The target is a cytochrome c domain-containing protein from Bacteroidota.

Target sequence: MKKTLVGLALLALAGGPALAQKKPAPKAKIPAKKTATAGVPAASLLQGKSIYTQYCLTCHQADGGGVDGLNPPLTKTDYVLGDKTRLVRVLLNGLQGVDINGEPYNNVMPSQDYLNDQQMADVLTFVRNSFGNKASAVKAAEVKAVRVANKK

Starting minibinder sequence: NKLAGLSPGGRRRVRLRYLRKILRQVEGSLKLPAEVIADIKAKIAAESDAEQLERLKKKLKQTKQLQQQYKNNIAETRRQIAQ

Structure prediction before any mutation:
């Protein structure tokens, strides 16, 4: 662009140009927050947080840490960060008797199959990107495919 | 391991602190299932769509199971503290 900057450069004319400044403003400071992983919709994170608060927080707690010996944590576990099909099956069927990060947990996670496909996708996307987790979103179509296969 | 080097009395105090932490977490959370159950019952009473009604009934059943699990967890944790 014609950078009228001809005027800005004039500061240098004084020897002691101080205002040189023109320096390009650092725009990097404006991002109010680190953007979530590419392909993780903000709407899914918002909806997933609401669903987590209403249905999951009682057992998994506000920090996703669970309750030692009773309810497993959600932080950086193979179940949360690994295979999405397996994770969707946990919501569809519940989970019992499985060690998480080498530790046993006594409570049964009951089925959450009253959640629809979009609700499951949103809460799993939230969990996979909260509590220190960073992973790809779960889409409603992925949940639907698992739900159909789970009927076998 | 914080238990290494502790006397038997020290190990017991660490275990009791741990159990009391668990008890506080579960007791503090038990109120939420009761509030959710009341809310689900109100929604069931207002719902006329058969498919949505069945989803609400499933949710109610699962929430009642969660509440019972927590009641059992409280009782067992209290029993362990008393030992």
């Amino acid at each position: 662009m014609k950078k009228t900057l001809v005027g800005l450069a004039l500061l240098a004319l004084a020897g002691g140009p101080a205002l040189a400044q023109k320096k390009p403003a650092p725009k990097a400071k404006i991002p109010a927050k680190k953007t979530a992983t590419a392909g993780v919709p903000a709407a899914s994170l918002l909806q997933g947080k609401s669903i987590y608060t209403q249905y999951c927080l009682t057992c998994h707690q506000a920090d996703g840490g669970g309750v030692d010996g009773l309810n497993p944590p959600l932080t950086k576990t193979d179940y949360v960060l690994g295979d999405k099909t397996r994770l969707v099956r946990v919501l569809l069927n519940g989970l019992q008797g499985v060690d998480i990060n080498g530790e046993p947990y006594n409570n049964v996670m009951p089925s959450q199959d009253y959640l629809n496909d979009q609700q499951m996708a949103d809460v799993l996307t939230f969990v996979r990107n909260s509590f220190g987790n960073k992973a790809s979103a779960v889409k409603a179509a992925e949940v639907k495919a698992v739900r159909v296969a789970n009927k076998k | 391991n914080k238990l290494a080097g502790l006397s038997p009395g020290g190990r017991r105090r660490v275990r009791l602190r741990y159990l009391r932490k668990i008890l506080r977490q579960v007791e503090g959370s038990l109120k939420l299932p009761a509030e959710v159950i009341a809310d689900i019952k109100a929604k069931i009473a207002a719902e006329s769509d058969a498919e949505q009604l069945e989803r609400l009934k499933k949710k109610l059943k699962q929430t009642k199971q969660l509440q019972q699990q927590y009641k059992n967890n409280i009782a067992e944790t209290r029993r362990q503290i008393a030992q």

All structures and binding outcomes here are computed predictions, and none has been checked by experiment.

The first variant makes two mutations in the binder's second helix, Lys59 to Ala and Tyr70 to Phe. Lys59 lies against target Tyr55 and Tyr114 and hydrogen bonds to the former. Tyr70 rests on target Thr58 and Cys59, with hydrogen bonds to the Thr58 backbone and to Asn71.

Computed binding goes up sharply, and this becomes the incumbent, the design on which further mutations are made. The binder shifts: Ala59 still meets target Tyr114, Phe70 stays on target Cys59, and binder Gln52 and Arg55 now reach the Tyr114 loop. Shedding a long charged side chain and a hydroxyl may let the helix settle better, but neither mutation can be credited separately.

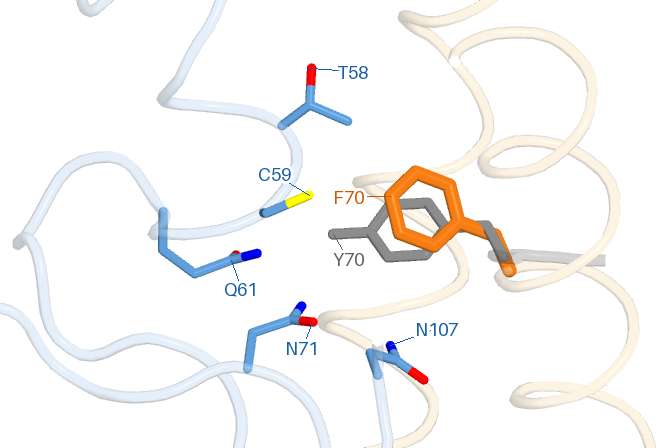
Binder Tyr70 to Phe, with the old side chain in gray, the new one in orange, and target Thr58, Cys59, Gln61, Asn71 and Asn107 in blue. In every panel, a dashed line is a polar contact in that particular model; only those that persist from model to model count as bonds in the text.

Lys58 to His changes a second-helix residue that forms a salt bridge with target Asp113. The variant ranks worse and is dropped. His58 only grazes target Ser111 and Asp113, probably because histidine is too short and too weakly charged to stand in for lysine.

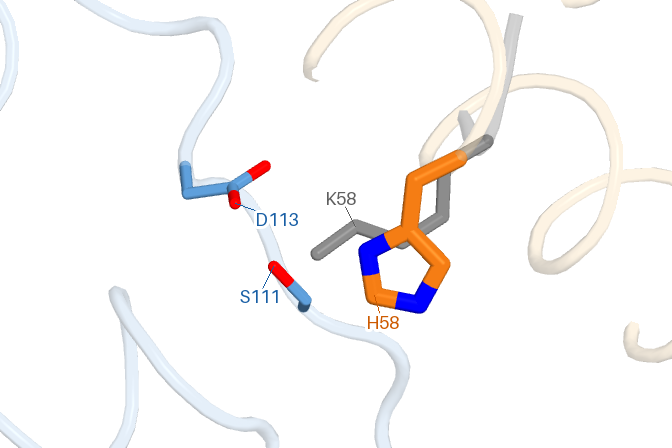
Binder Lys58 to His beside target Ser111 and Asp113.

On the first helix, Tyr18 to Arg replaces a ring that leans on target Asp68. This is predicted to strengthen binding and joins the incumbent. Arg18 keeps the contact and adds a salt bridge, while binder Ile22 also reaches Asp68. A positive side chain suits an acidic neighbor, although the gain could equally come from removing the tyrosine.

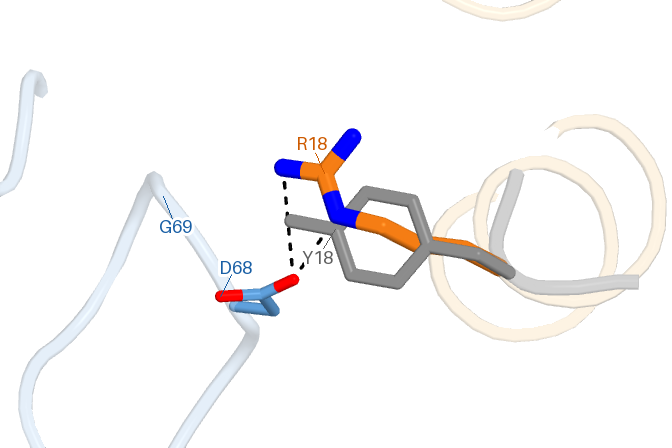
Binder Tyr18 to Arg near target Asp68 and Gly69.

The next variant combines Gln25 to Arg with Leu56 to Glu. Gln25, on the first helix, lies along target Gln61 and Val67 and hydrogen bonds to the Gly66 backbone. Leu56, on the second, touches target Tyr114. Computed binding goes down, so neither mutation is kept.

Arg25 preserves the glutamine's contacts and adds a salt bridge to target Asp63. Glu56, however, leaves Tyr114, and binder Gln52 and Asp39 lose their hydrogen bonds to target Tyr114 and Tyr55. The likelier cost is putting a charge where leucine met an aromatic ring, though the two effects are not separated.

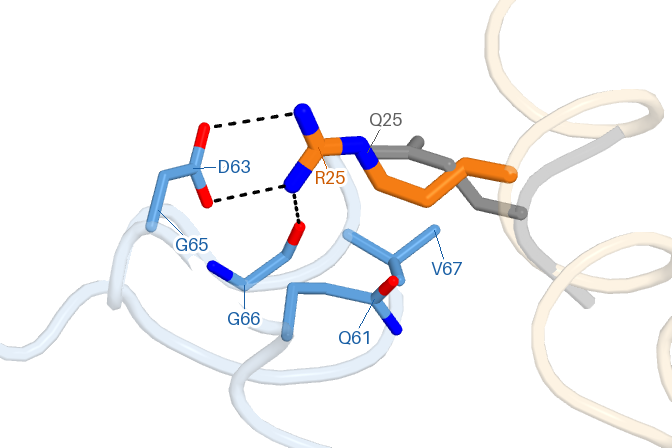
Binder Gln25 to Arg among target Gln61, Asp63, Gly66 and Val67.

Pro33 to Val alters a first-helix position that has no consistent target contact in the incumbent. The variant is predicted to bind better and takes over. Val33 only brushes target Thr58, so contacts explain little. Proline lacks the backbone NH needed for helical hydrogen bonding, and replacing it may help the local backbone.

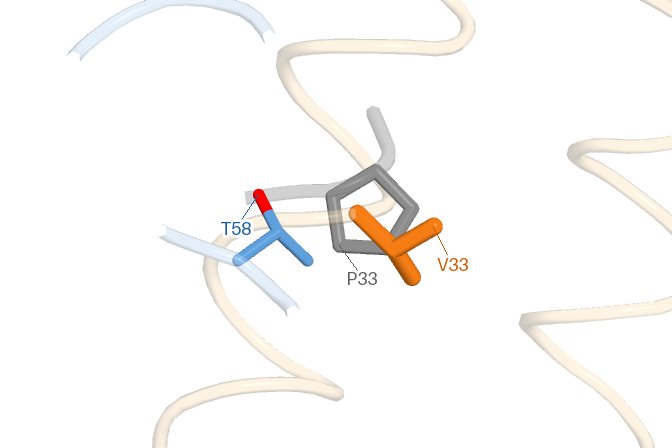
Binder Pro33 to Val next to target Thr58.

Gln25 to Phe and Gln52 to Asp together replace two binder amides that hydrogen bond to the target backbone, at Gly66 and Tyr114 respectively. The pair is expected to reduce affinity, and the incumbent stays. Phe25 still lies against target Gln61 and Val67 but cannot make the hydrogen bond, and Asp52 has no lasting contact. Either loss could contribute.

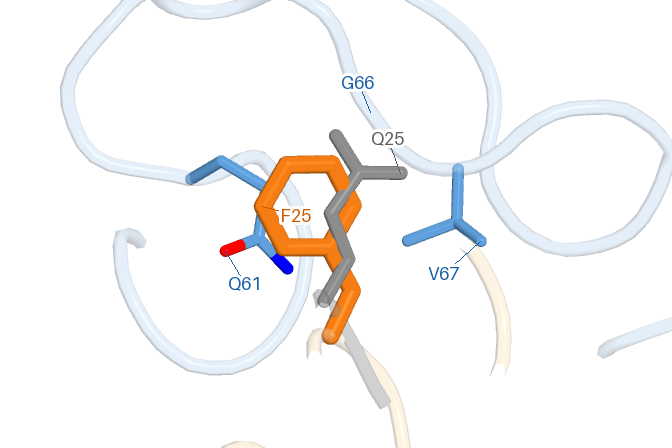
Binder Gln25 to Phe with target Gln61, Gly66 and Val67.

Ala59 to Leu comes paired with Gln69 to Ile, both in the second helix. Ala59 touches target Tyr114, while Gln69 sits against target Asn107 and hydrogen bonds to the Val108 backbone. This variant ranks worse than the incumbent.

Ile69 stays by Asn107 without the hydrogen bond. Leu59 reaches both target Tyr55 and Tyr114, yet binder Asp39 and Gln52 lose their hydrogen bonds to those same residues. Extra bulk at 59 may push the surfaces apart, or the missing amide at 69 may be responsible.

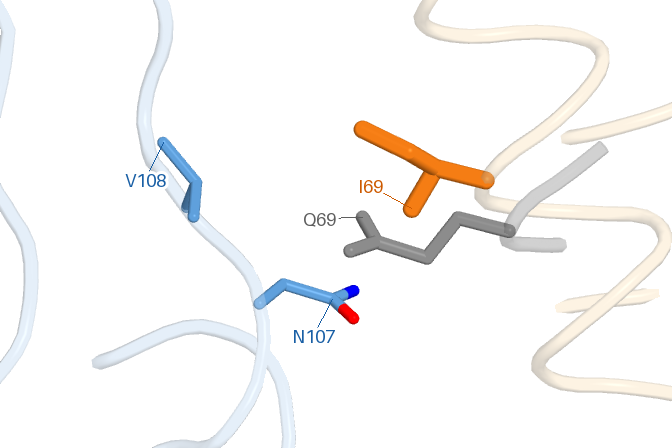
Binder Gln69 to Ile alongside target Asn107 and Val108.

Ile22 to Trp enlarges a first-helix side chain nestled against target Val67 and Asp68. Computed binding falls steeply, and isoleucine is retained. Trp22 touches Asp68 but loses Val67. Nearby, binder Arg18 loses its salt bridge and Gln25 its hold on target Gln61 and Gly66. The indole seems too large for the spot, displacing its neighbors from the target loop.

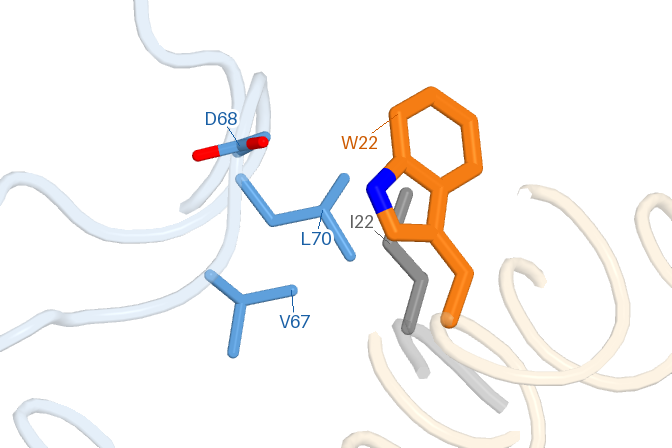
Binder Ile22 to Trp with target Val67, Asp68 and Leu70.

Another variant takes Ile22 to Phe and Leu56 to Glu, changing the binder's contacts with target Val67 and Asp68 on one side and Tyr114 on the other. It ranks far worse and is discarded. The complex cannot be modelled reliably, so there are no new contacts to interpret. An aromatic at 22 and glutamate at 56 have each appeared in a poorer variant already, and both may do harm here.

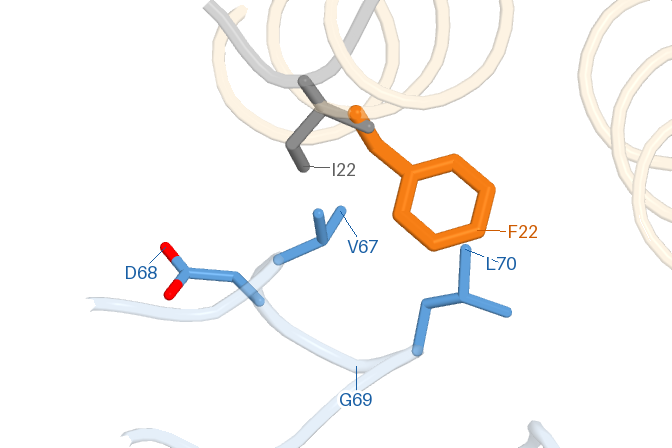
Binder Ile22 to Phe, shown with target Val67, Asp68, Gly69 and Leu70.

Gln65 to Phe puts a ring at a second-helix position that makes no regular contact with the target. Computed binding is about the same, and the incumbent is unchanged. Phe65 does reach target Val108, but that extra nonpolar contact apparently adds little.

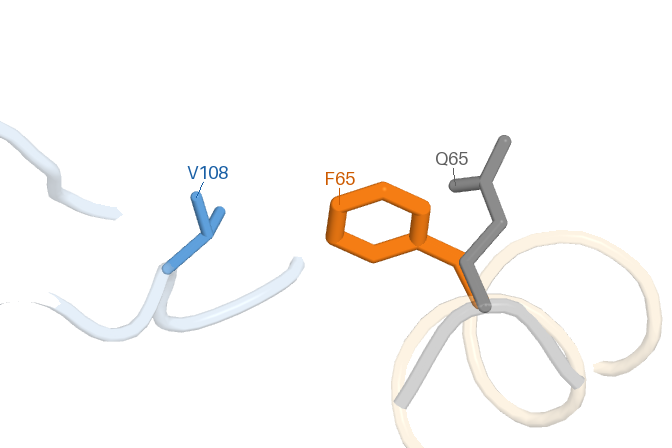
Binder Gln65 to Phe beside target Val108.

Arg55 to Lys is a conservative swap in the second helix, where the arginine lies against target Asp113 and Tyr114, close to the like charge of target Arg147. The variant ranks level with the incumbent and is not adopted. Lys55 has the same contacts and the same positive neighbor, which probably makes the two interchangeable.

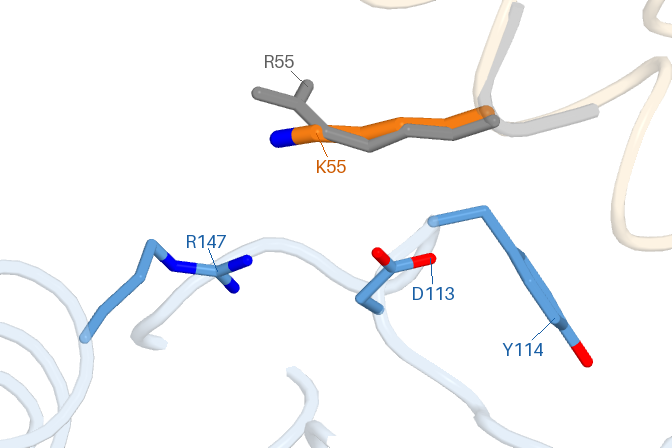
Binder Arg55 to Lys near target Asp113, Tyr114 and Arg147.

Arg18 to Asn shortens the binder side chain that forms the salt bridge with target Asp68. Predicted affinity hardly moves, and Arg18 stays. Asn18 has no stable contact with the target, so the salt bridge looks dispensable. This suggests that the earlier gain at 18 owes more to removing tyrosine than to adding a charge.

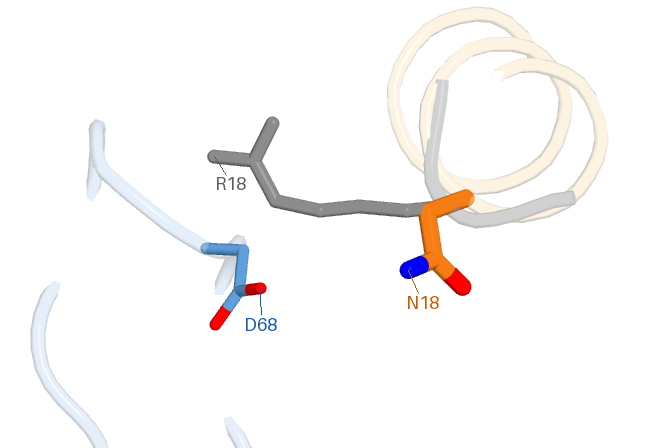
Binder Arg18 to Asn with target Asp68.

Asp39 to Glu lengthens a first-helix residue that hydrogen bonds to target Gln54 and Tyr55 and rests against the tyrosine. No real change in binding is predicted, so aspartate remains. Glu39 touches both residues but hydrogen bonds only to Gln54, and the broader contact may offset the lost bond.

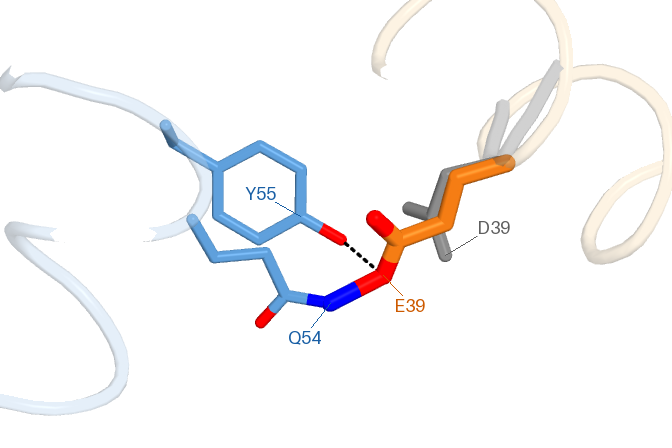
Binder Asp39 to Glu next to target Gln54 and Tyr55.

Gln52 to Phe replaces the second-helix amide that hydrogen bonds to the backbone of target Tyr114. The mutation is predicted to weaken binding and is set aside. Phe52 finds no steady partner, and binder Ser29, Asp39 and Arg55 lose interactions with target Thr58, Tyr55 and Asp113 respectively. Such scattered losses suggest that the ring changes how the whole binder sits.

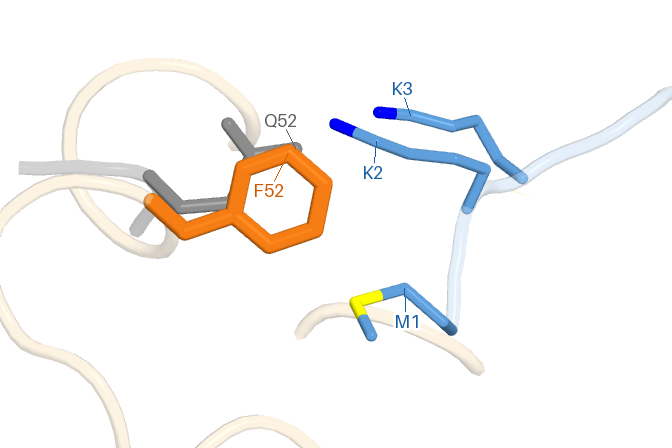
Binder Gln52 to Phe, with the old binder overlaid on the new pose and target Met1, Lys2 and Lys3 drawn.

Lys58 to Asn and Gln62 to Arg fall one turn apart on the second helix. Lys58 pairs with target Asp113, while Gln62 touches target Pro110 and hydrogen bonds to the Ser111 backbone. Computed binding holds steady, and the incumbent is kept.

Asn58 drops out of the interface, but Arg62 retains the glutamine's interactions and forms its own salt bridge to Asp113. Given the poorer result with His58, a reasonable reading is that Asp113 benefits from a positive partner, which either position can supply.

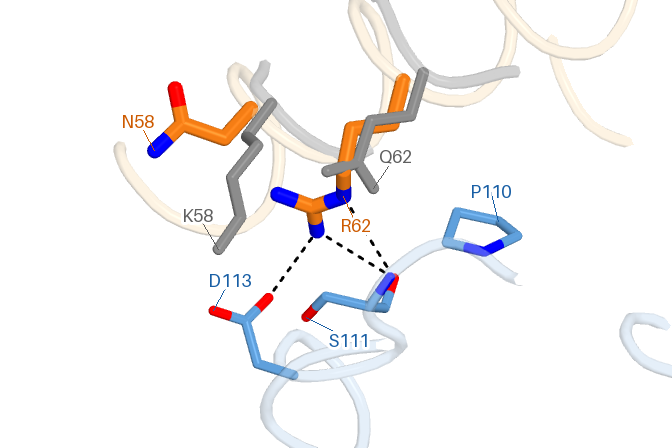
Binder Gln62 to Arg and Lys58 to Asn around target Pro110, Ser111 and Asp113.

In the first helix, Asp39 to Leu is combined with Lys43 to His. Asp39 hydrogen bonds to target Gln54 and Tyr55, whereas Lys43 only skims Tyr55. The variant ranks about even with the incumbent and is not carried forward. Leu39 lies against both target residues and His43 hydrogen bonds to Tyr55, so the new interactions may roughly replace the old ones.

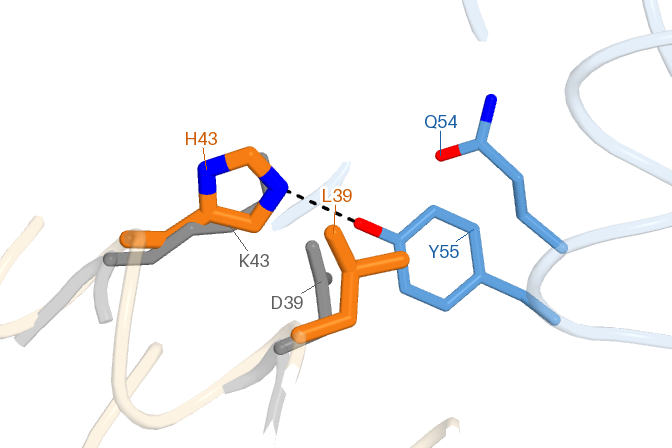
Binder Asp39 to Leu and Lys43 to His with target Gln54 and Tyr55.

Gln52 to Glu swaps the binder amide bonded to the backbone of target Tyr114 for an acid of similar size. Expected affinity is essentially unchanged, and glutamine stays. Glu52 makes no persistent contact. Elsewhere, binder Lys43, Lys58 and Ala59 gain contacts with target Gln54, Tyr114 and Tyr55, while the first helix loses some at target Thr58 and Gln61. These changes may balance out, and the lost hydrogen bond alone is unlikely to explain the result with Phe52.

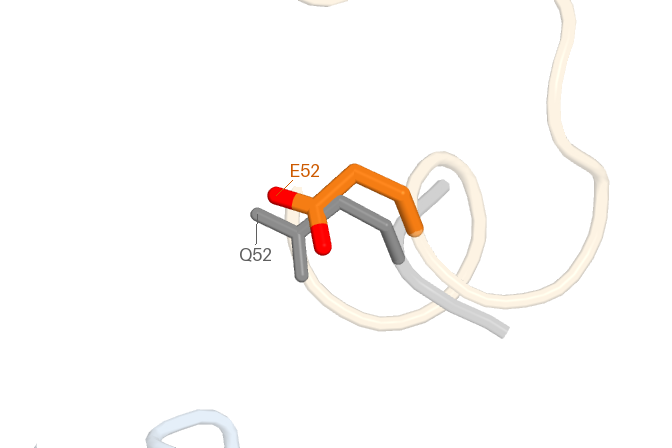
Binder Gln52 to Glu, with the old binder overlaid on the new pose and no target residue near enough to draw.

The best design overall carries Tyr18 to Arg, Pro33 to Val, Lys59 to Ala and Tyr70 to Phe. It is predicted to bind far better than the start, and its interface is modelled with confidence.

Final sequence: NKLAGLSPGGRRRVRLRRLRKILRQVEGSLKLVAEVIADIKAKIAAESDAEQLERLKKALKQTKQLQQQFKNNIAETRRQIAQ

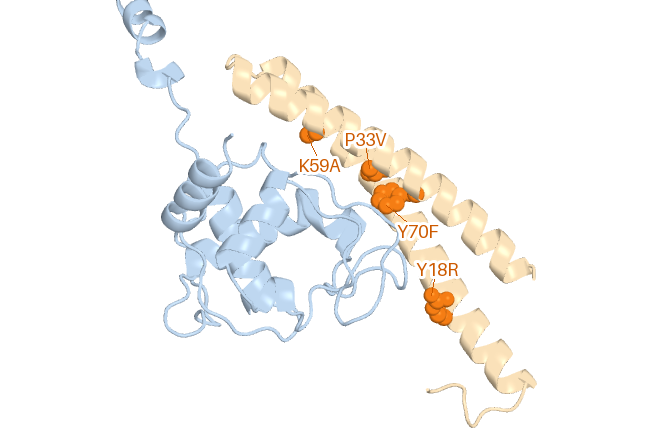
The whole final complex, with the target in pale blue, the binder in pale orange and the side chains that differ from the start as orange spheres.

For this target, the predictions favor nonpolar side chains of modest size at the close contacts: binder Ile22 against target Val67 and Asp68, and Leu56 and Ala59 against target Tyr114. Binder Phe70 covers target Thr58 and Cys59, though its benefit is seen only together with Ala59. Binder Ser29 and Leu32 on target Thr58, Leu66 on target Pro110, and Asn73 on target Leu70 and Asn107 also belong to the modelled interface, but are never varied.

Around these, the favored design uses glutamines at 25, 62 and 69 to hydrogen bond to the target backbone at Gly66, Ser111 and Val108, and places a positive residue, at 58 or 62, beside target Asp113. Valine is preferred to proline at binder position 33. Other binder positions allow some choice: Arg or Asn at 18, Asp or Glu at 39 (or Leu alongside His43), Gln or Glu at 52, Arg or Lys at 55, and Gln or Phe at 65.

The predictions argue most strongly against a large aromatic at binder position 22, and also against Tyr18, Phe52 and His58. Glu56, Arg25, Phe25, Asp52, Leu59 and Ile69 deserve caution, although each ranks worse only in combination with another mutation. An added contact or salt bridge does not reliably raise computed binding, so judge each side chain also by whether its neighbors keep their hold on the target.